The target is a RICIN domain-containing protein from Kitasatospora, possibly just one domain of it.

Target sequence: MPLPLRSGPLRRLAALGTGAAAVGALLLTTAPPAAADRGSDFACDPVDYRIKSSAKPFPNELFLTVALSSWNHGSVIQYQWNAESNQKWKLCRKPLSNGTEQVVFRDTWRQWCLAVDRAGTANGVWLLTVGCDDNWVPDEQKFTLTKLANTNYVAIRAVHSGKWLAAEHYDSNGSQIVQSGAPDLYTLELA

Starting minibinder: MTIEEFIELLRKDGKVVIKPAFKPVSDDGNKPLLVVFDEDEDTTTFYEFDDEGNAKILEKIKN

Structure prediction before any mutation:
């Protein structure tokens, strides 16, 4: 499916219209506000991913998982692999002009969007999934990936806070995933 | 210098969070990789180790 044309920028003023009689007048132009992100600005990869923590080696690897227990239902934990839909993710990407990209993660269980709880900015705020809004993608649902050169590892950073995804308890099965000043390393694998 | 001695040097005079990671390198082995967050500098440094055990900075980022 082709991305729709970026329809918002067509109303952008390229330059202010000026009267012909302006004597050396300084022309003030204002850039329009950046267009708000829409769900359609992100193009999803055609495959599902699992997101593997580097904290434990085979055979005890841990993967980002949407929790199903009543006390933390819908939050994100790291957990041993069971191949269920709550451990699989769509990655939907929006390239930026500086050559980087922003990513939205959608769980394949409910097709919900990874978010930092209530756009909190503190260390320790939980990650969870919430219903996606195709009309507006808030900053706490957008992430950047920092790939370590010459490795398959990425660190995952929330756009709104600048903080990194990390396990609350680094190598524990079932640990909540939180935002943190100290990143964990992940591998993005085909699920 | 051992990885343990290196970790102790990193902890000297600073608040650091150190996370040992595992990188598969062959059928039978993993190489260590350290993620080091320095709270005072607000930086993260990623270290790998050569075959002699010497630490090398793989990358350093400002948070």
């Amino acid at each position: 499916m082709p991305l729709p044309l970026r329809s918002g920028p067509l109303r952008r003023l390229a330059a202010l219209g000026t009267g012909a009689a302006a004597v050396g007048a300084l022309l003030l132009t204002t850039a329009p506000p950046a267009a708000a992100d829409r769900g359609s600005d992100f193009a999803c990869d055609p495959v599902d991913y699992r997101i593997k923590s580097s904290a434990k080696p085979f055979p005890n690897e841990l993967f980002l998982t949407v929790a199903l227990s009543s006390w933390n239902h819908g939050s994100v934990i790291q957990y041993q692999w069971n191949a269920e839909s709550n451990q699989k993710w769509k990655l939907c990407r929006k390239p930026l002009s500086n050559g980087t990209e922003q990513v939205v993660f959608r769980d394949t269980w409910r097709q919900w969007c990874l978010a930092v709880d209530r756009a909190g900015t503190a260390n320790g705020v939980w990650l969870l999934t919430v219903g996606c809004d195709d009309n507006w993608v808030p900053d706490e649902q957008k992430f950047t990936l920092t790939k370590l050169a010459n490795t398959n590892y990425v660190a995952i950073r929330a756009v709104h806070s600048g903080k990194w995804l990390a396990a609350e308890h680094y190598d524990s099965n079932g640990s909540q995933i939180v935002q943190s000043g100290a990143p964990d390393l992940y591998t993005l694998e085909l699920a | 210098m051992t990885i343990e001695e290196f970790i102790e040097l990193l902890r000297k005079d600073g608040k650091v969070v150190i996370k040992p990671a595992f990188k598969p390198v062959s059928d039978d082995g993993n190489k260590p990789l350290l993620v080091v967050f320095d709270e005072d500098e607000d930086t993260t440094t990623f270290y790998e180790f050569d075959d002699e055990g010497n630490a090398k900075i793989l990358e350093k980022i400002k948070n």

All structures and effects on binding here are computed from a model's assessment of the interface, not measured.

The first variant puts isoleucine in place of binder Lys19 and tyrosine in place of Phe46. Lys19 touches target Tyr170, hydrogen-bonds to the Ala182 and Pro183 backbone and forms a salt bridge with Asp184; Phe46 contacts target Leu148 and Leu185. How is it predicted to fare against the running best, here the starting design?

Result: It fares far worse, with no reliable pose. Isoleucine cannot make lysine's polar bonds, and tyrosine's hydroxyl may suit the leucines poorly.

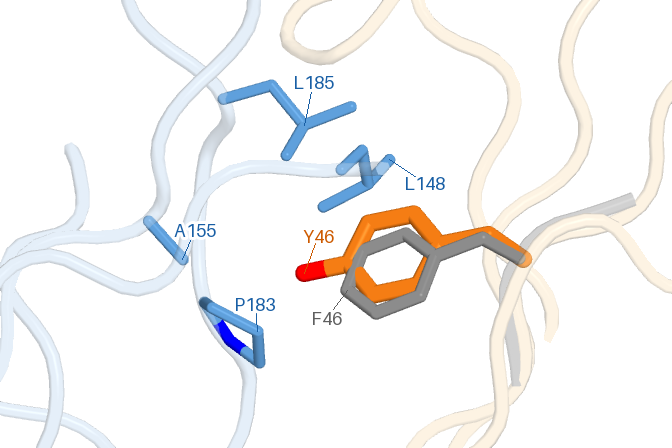
Tyrosine in place of Phe46 near target Leu148 and Leu185, with the old side chain gray, the new orange and the target blue. Throughout, dashed lines are the polar contacts of just the one model drawn; the discussion ignores those that don't recur across predictions.

Asparagine goes in place of binder Phe46, beside the target leucines, and aspartate in place of Glu59, which grazes target Lys147 through Ala149. Does predicted binding get worse or better?

Result: Much worse, most likely. The model cannot place the binder confidently, perhaps because asparagine is too polar for the leucines.

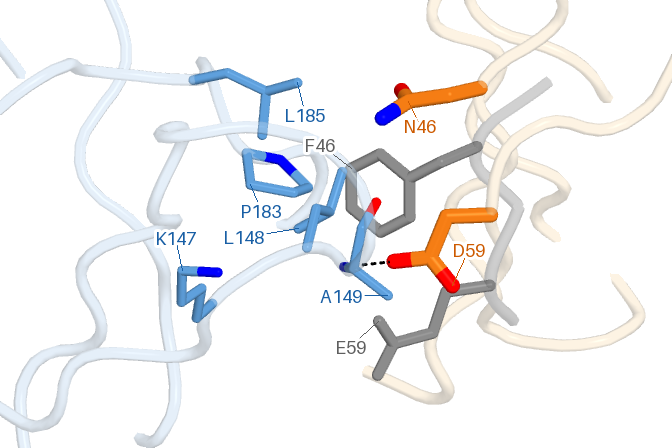
Asn46 and Asp59 with target Lys147, Leu148, Ala149 and Leu185.

Leucine goes in place of binder Ala21, which brushes target Ser54 and Tyr170, and glutamine in place of Phe22. Phe22 lies against target Ala55, Lys56 and Pro57, its backbone bonding to Ser54 and Tyr153. Is this deleterious to predicted binding?

Result: Yes, severely, and no dependable pose emerges. Crowding at 21 or the loss of a flat ring at 22 could be responsible.

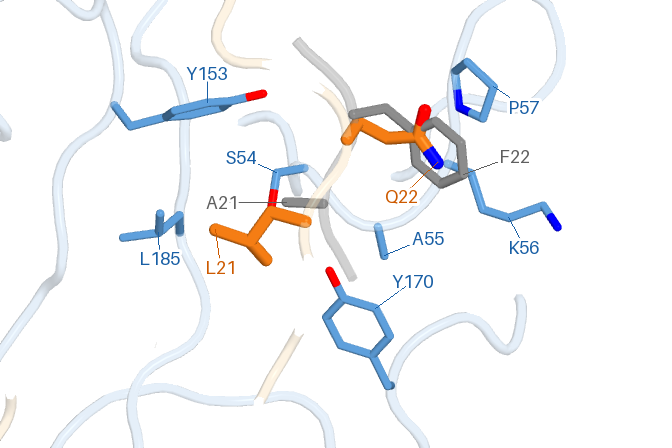
Leu21 and Gln22 with target Ser54 through Pro57.

Histidine goes in place of binder Phe22, on the target's Ala55–Pro57 loop, and methionine in place of Phe46, by its leucines. Is this variant a weaker or stronger predicted partner?

Result: Weaker, it appears. His22 keeps similar contacts and Met46 adds target Tyr153, but binder Asn30 gains Pro57 while Leu58 and Asn63 lose Leu148 and Trp164. Those losses may outweigh the gains.

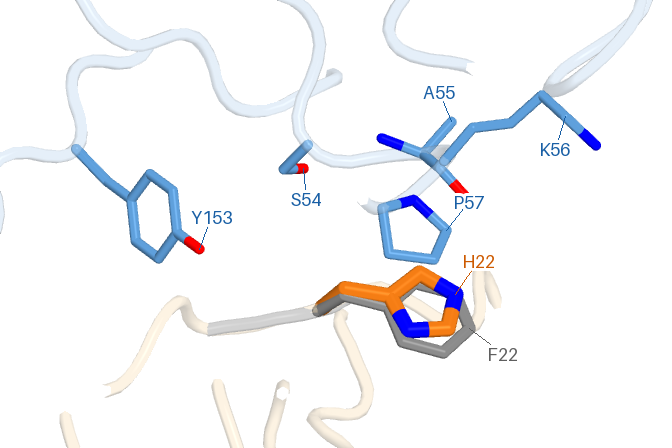
His22 with target Ser54 through Pro57 and Tyr153.

Arginine goes in place of binder Lys19, the partner of target Asp184, and histidine in place of Phe22, beside target Pro57. How does this variant fare in the model?

Result: It fares far worse, with its placement uncertain. His22 allowed a pose earlier, so suspicion falls on arginine, whose broad tip may not fit despite its charge.

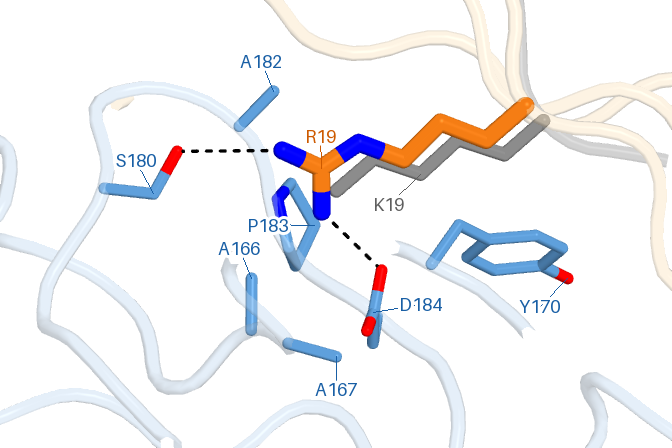
Arg19 with target Tyr170, Ala182, Pro183 and Asp184.

Histidine goes in place of binder Phe37, which covers target Gly181 and Ala182, and lysine in place of Phe46, next to target Leu148. Is binding expected to get worse or better?

Result: Much worse, most likely, with no convincing pose. Both replacements bring polarity to nonpolar contacts.

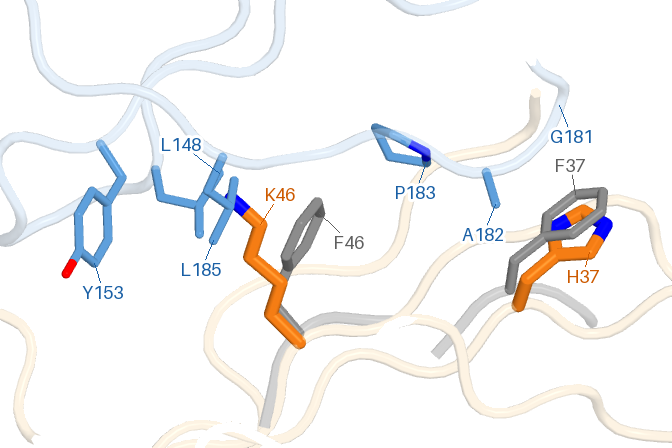
His37 and Lys46 with target Leu148, Gly181, Ala182 and Leu185.

Aspartate goes in place of binder Phe37, over target Gly181 and Ala182, and valine in place of Thr44, which touches target Pro183. Is this predicted to be deleterious?

Result: Yes, strongly; the model settles on no arrangement. A short, charged aspartate probably cannot cover that surface, though valine may contribute.

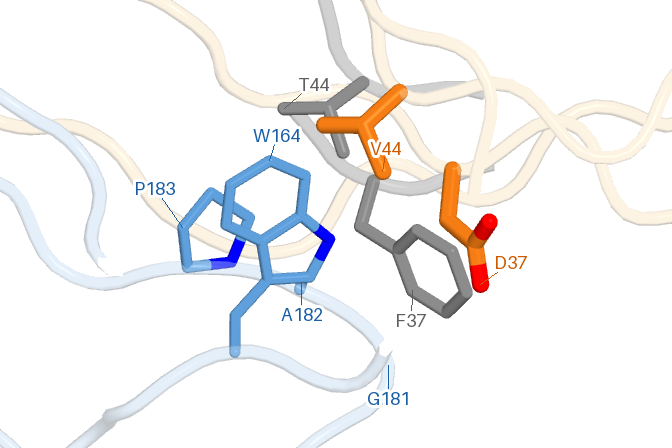
Asp37 and Val44 with target Gly181 through Pro183.

Isoleucine goes in place of binder Phe46, against target Leu148 and Leu185, and glutamine in place of Asn63, which hydrogen-bonds to target Trp164. Is the modelled partnership weaker or stronger?

Result: Stronger, it appears, and this becomes the running best. Ile46 contacts only Leu148, Gln63 bonds to the target's Gly162 backbone, and binder Leu58 leaves Leu148. The contacts do not clearly explain the gain, and neither replacement can be credited alone.

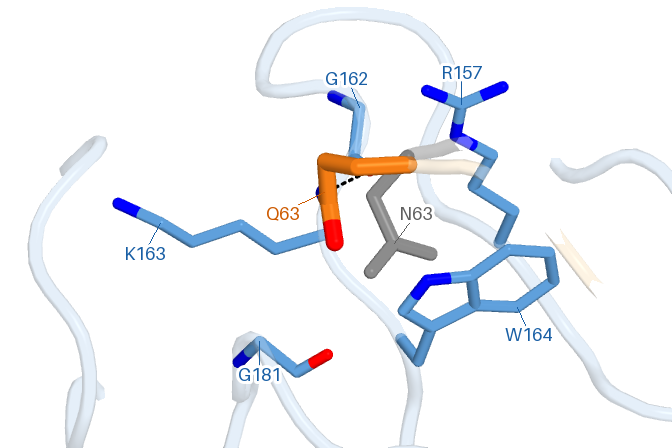
Gln63 with target Gly162 and Trp164.

Arginine goes in place of binder Lys19, bonded to target Asp184 and the Ala182 and Pro183 backbone, and tyrosine in place of Phe22, on the target's Ala55–Pro57 loop. How is this variant predicted to fare?

Result: It fares far worse. Tyr22 preserves the old contacts, while Arg19 keeps Tyr170 and the salt bridge but loses the bonds to the backbone. This suggests that charge alone is insufficient at 19.

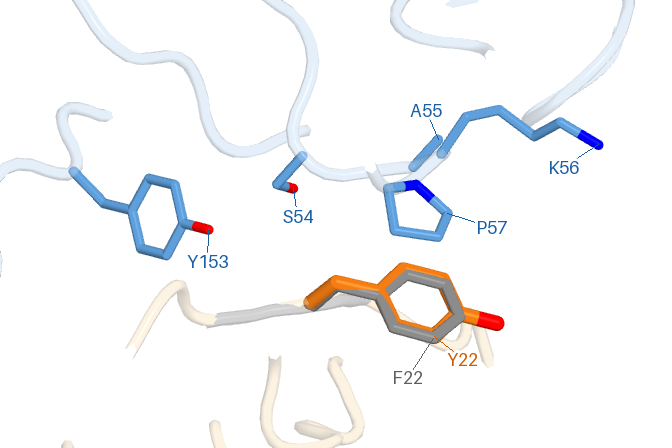
Tyr22 with target Ser54 through Pro57 and Tyr153.

Phenylalanine goes in place of binder Pro20, which touches target Tyr170 and bonds to it through the backbone, and methionine in place of Gln63, bonded to target Gly162. Does computed binding get worse or better?

Result: Much better, most likely, and both replacements join the running best. Phe20 retains only the backbone bond, while Met63 rests on target Thr146 and Trp164. Binder Asn30, Phe37 and Ile46 gain target Pro57, Pro183 and Tyr153 respectively, though a few contacts along Gly181–Pro183 go. Methionine may suit the tryptophan ring, and removing proline may relax the first strand.

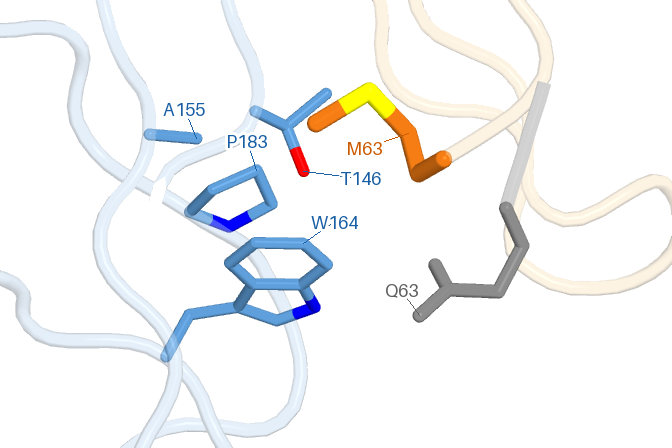
Met63 with target Thr146 and Trp164.

Glutamate goes in place of binder Phe20, backbone-bonded to target Tyr170, and tryptophan in place of Leu58, which now touches target Asn150 and Thr151. Is this deleterious in the model?

Result: Yes. Both positions keep their contacts and binder Pro24 gains target Tyr153, so the contacts leave the decline unexplained.

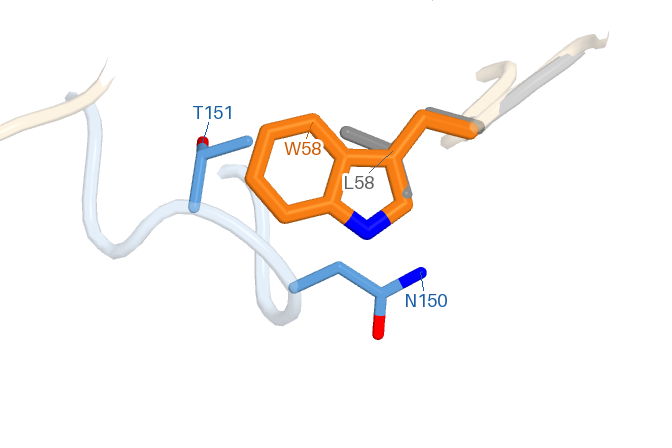
Trp58 with target Asn150 and Thr151.

Arginine goes in place of binder Glu59, which touches target Leu148 and bonds to the Ala149 and Asn150 backbone, and glutamate in place of Ile61, also against Leu148. Is this a weaker or stronger predicted partner?

Result: Weaker, it appears. Both new residues bond to Ala149, but positions 58 and 59 let go of Asn150. A looser hold on this target loop may be the cause.

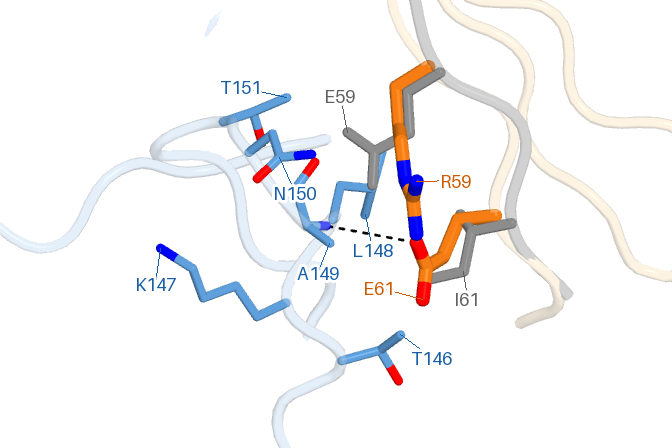
Arg59 and Glu61 with target Leu148 through Thr151.

Histidine goes in place of binder Lys19, bonded to target Pro183 and Asp184, and leucine in place of Asn30, which touches target Pro57. How is this variant expected to fare?

Result: It fares far worse, without a trustworthy pose. Histidine, shorter and mostly uncharged, probably cannot sustain the salt bridge.

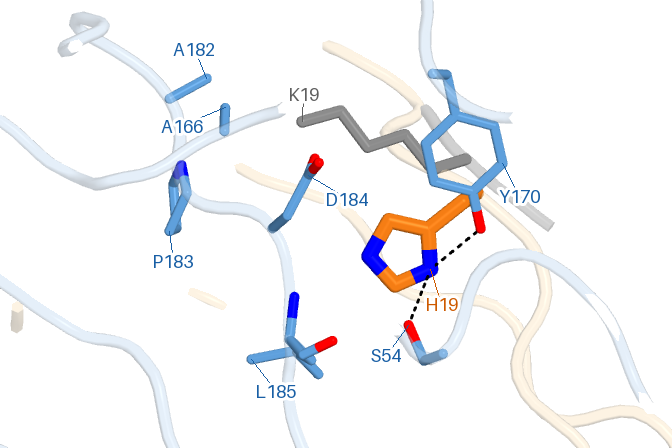
His19 with target Tyr170, Pro183 and Asp184.

Tyrosine goes in place of binder Leu58, against target Asn150 and Thr151, and lysine in place of Ile61, against target Leu148. Does predicted binding get worse or better?

Result: Much worse, most likely. Neither new residue holds a consistent contact, and binder Ile46 loses target Tyr153. The larger tryptophan stayed in contact at 58, so a charge beside Leu148 seems a likelier problem than bulk.

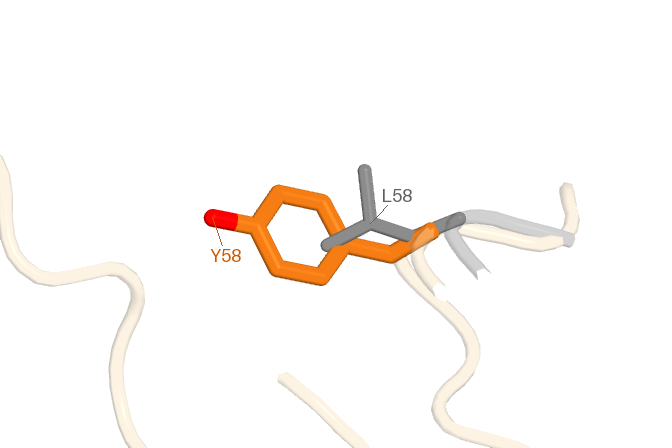
Tyrosine in place of binder Leu58, with no target residue near enough to draw.

Isoleucine goes in place of binder Phe22, on the target's Ala55–Pro57 loop, and leucine in place of Met63, on target Thr146 and Trp164. Is this deleterious to computed binding?

Result: Yes, severely, leaving no credible pose. Both replacements remain hydrophobic, so their branched shapes may be at fault.

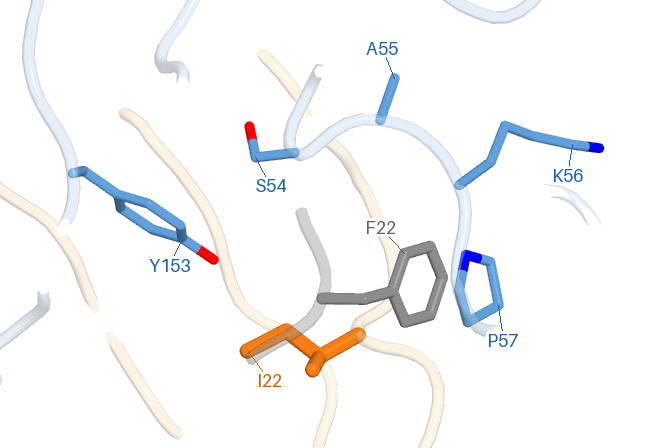
Ile22 with target Ser54 through Pro57 and Tyr153.

Glutamate goes in place of binder Asp28, which skims target Phe58, and alanine in place of Phe37, which covers target Ala182 and Pro183. Is this variant predicted to be a weaker or stronger partner?

Result: Far weaker, it appears, with its position unresolved. Removing the ring probably matters more than lengthening a peripheral acid.

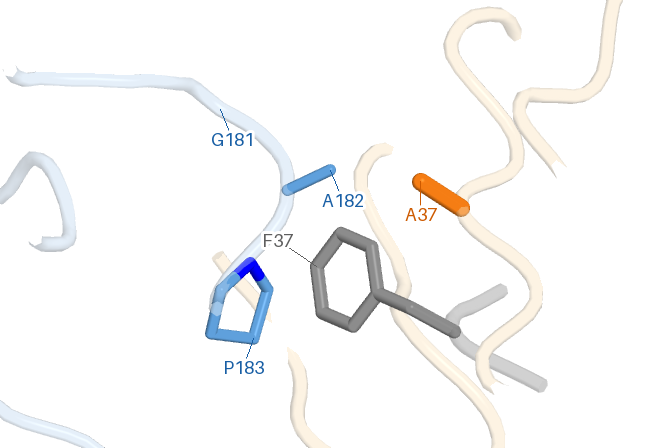
Ala37 with target Gly181 through Pro183.

The best design overall carries Phe20, Ile46 and Met63. It is predicted to bind far better than the start, with a confidently modelled interface.

Final sequence: MTIEEFIELLRKDGKVVIKFAFKPVSDDGNKPLLVVFDEDEDTTTIYEFDDEGNAKILEKIKM

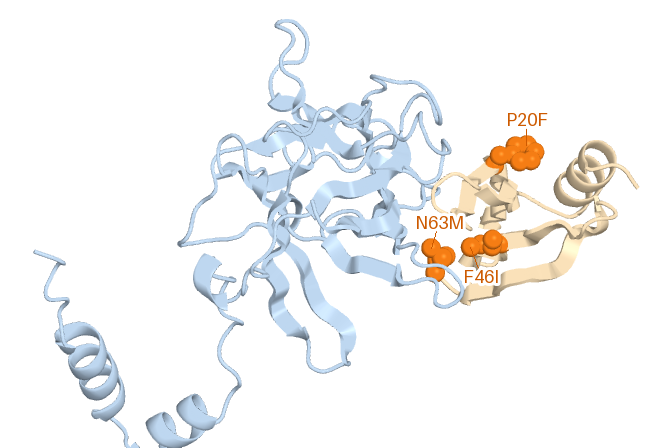
The final complex, with the target pale blue, the binder pale orange and the changed side chains as orange spheres.

The predictions favor lysine at binder position 19, reaching target Asp184 and the Pro183 backbone, and phenylalanine at 22 and 37, covering the target's Ala55–Pro57 loop and Ala182–Pro183. They favor nonpolar residues around target Leu148 and Tyr153, such as Ile46 and Ile61, with Leu58 and Glu59 holding the Asn150 loop. Met63 against target Trp164 is favored together with Phe20, whose backbone bonds to target Tyr170.

They disfavor replacing Lys19, even with arginine, giving up phenylalanine at 22 or 37, and placing polar or charged side chains at 46 or 61. Because every variant pairs two replacements, these preferences remain inferences.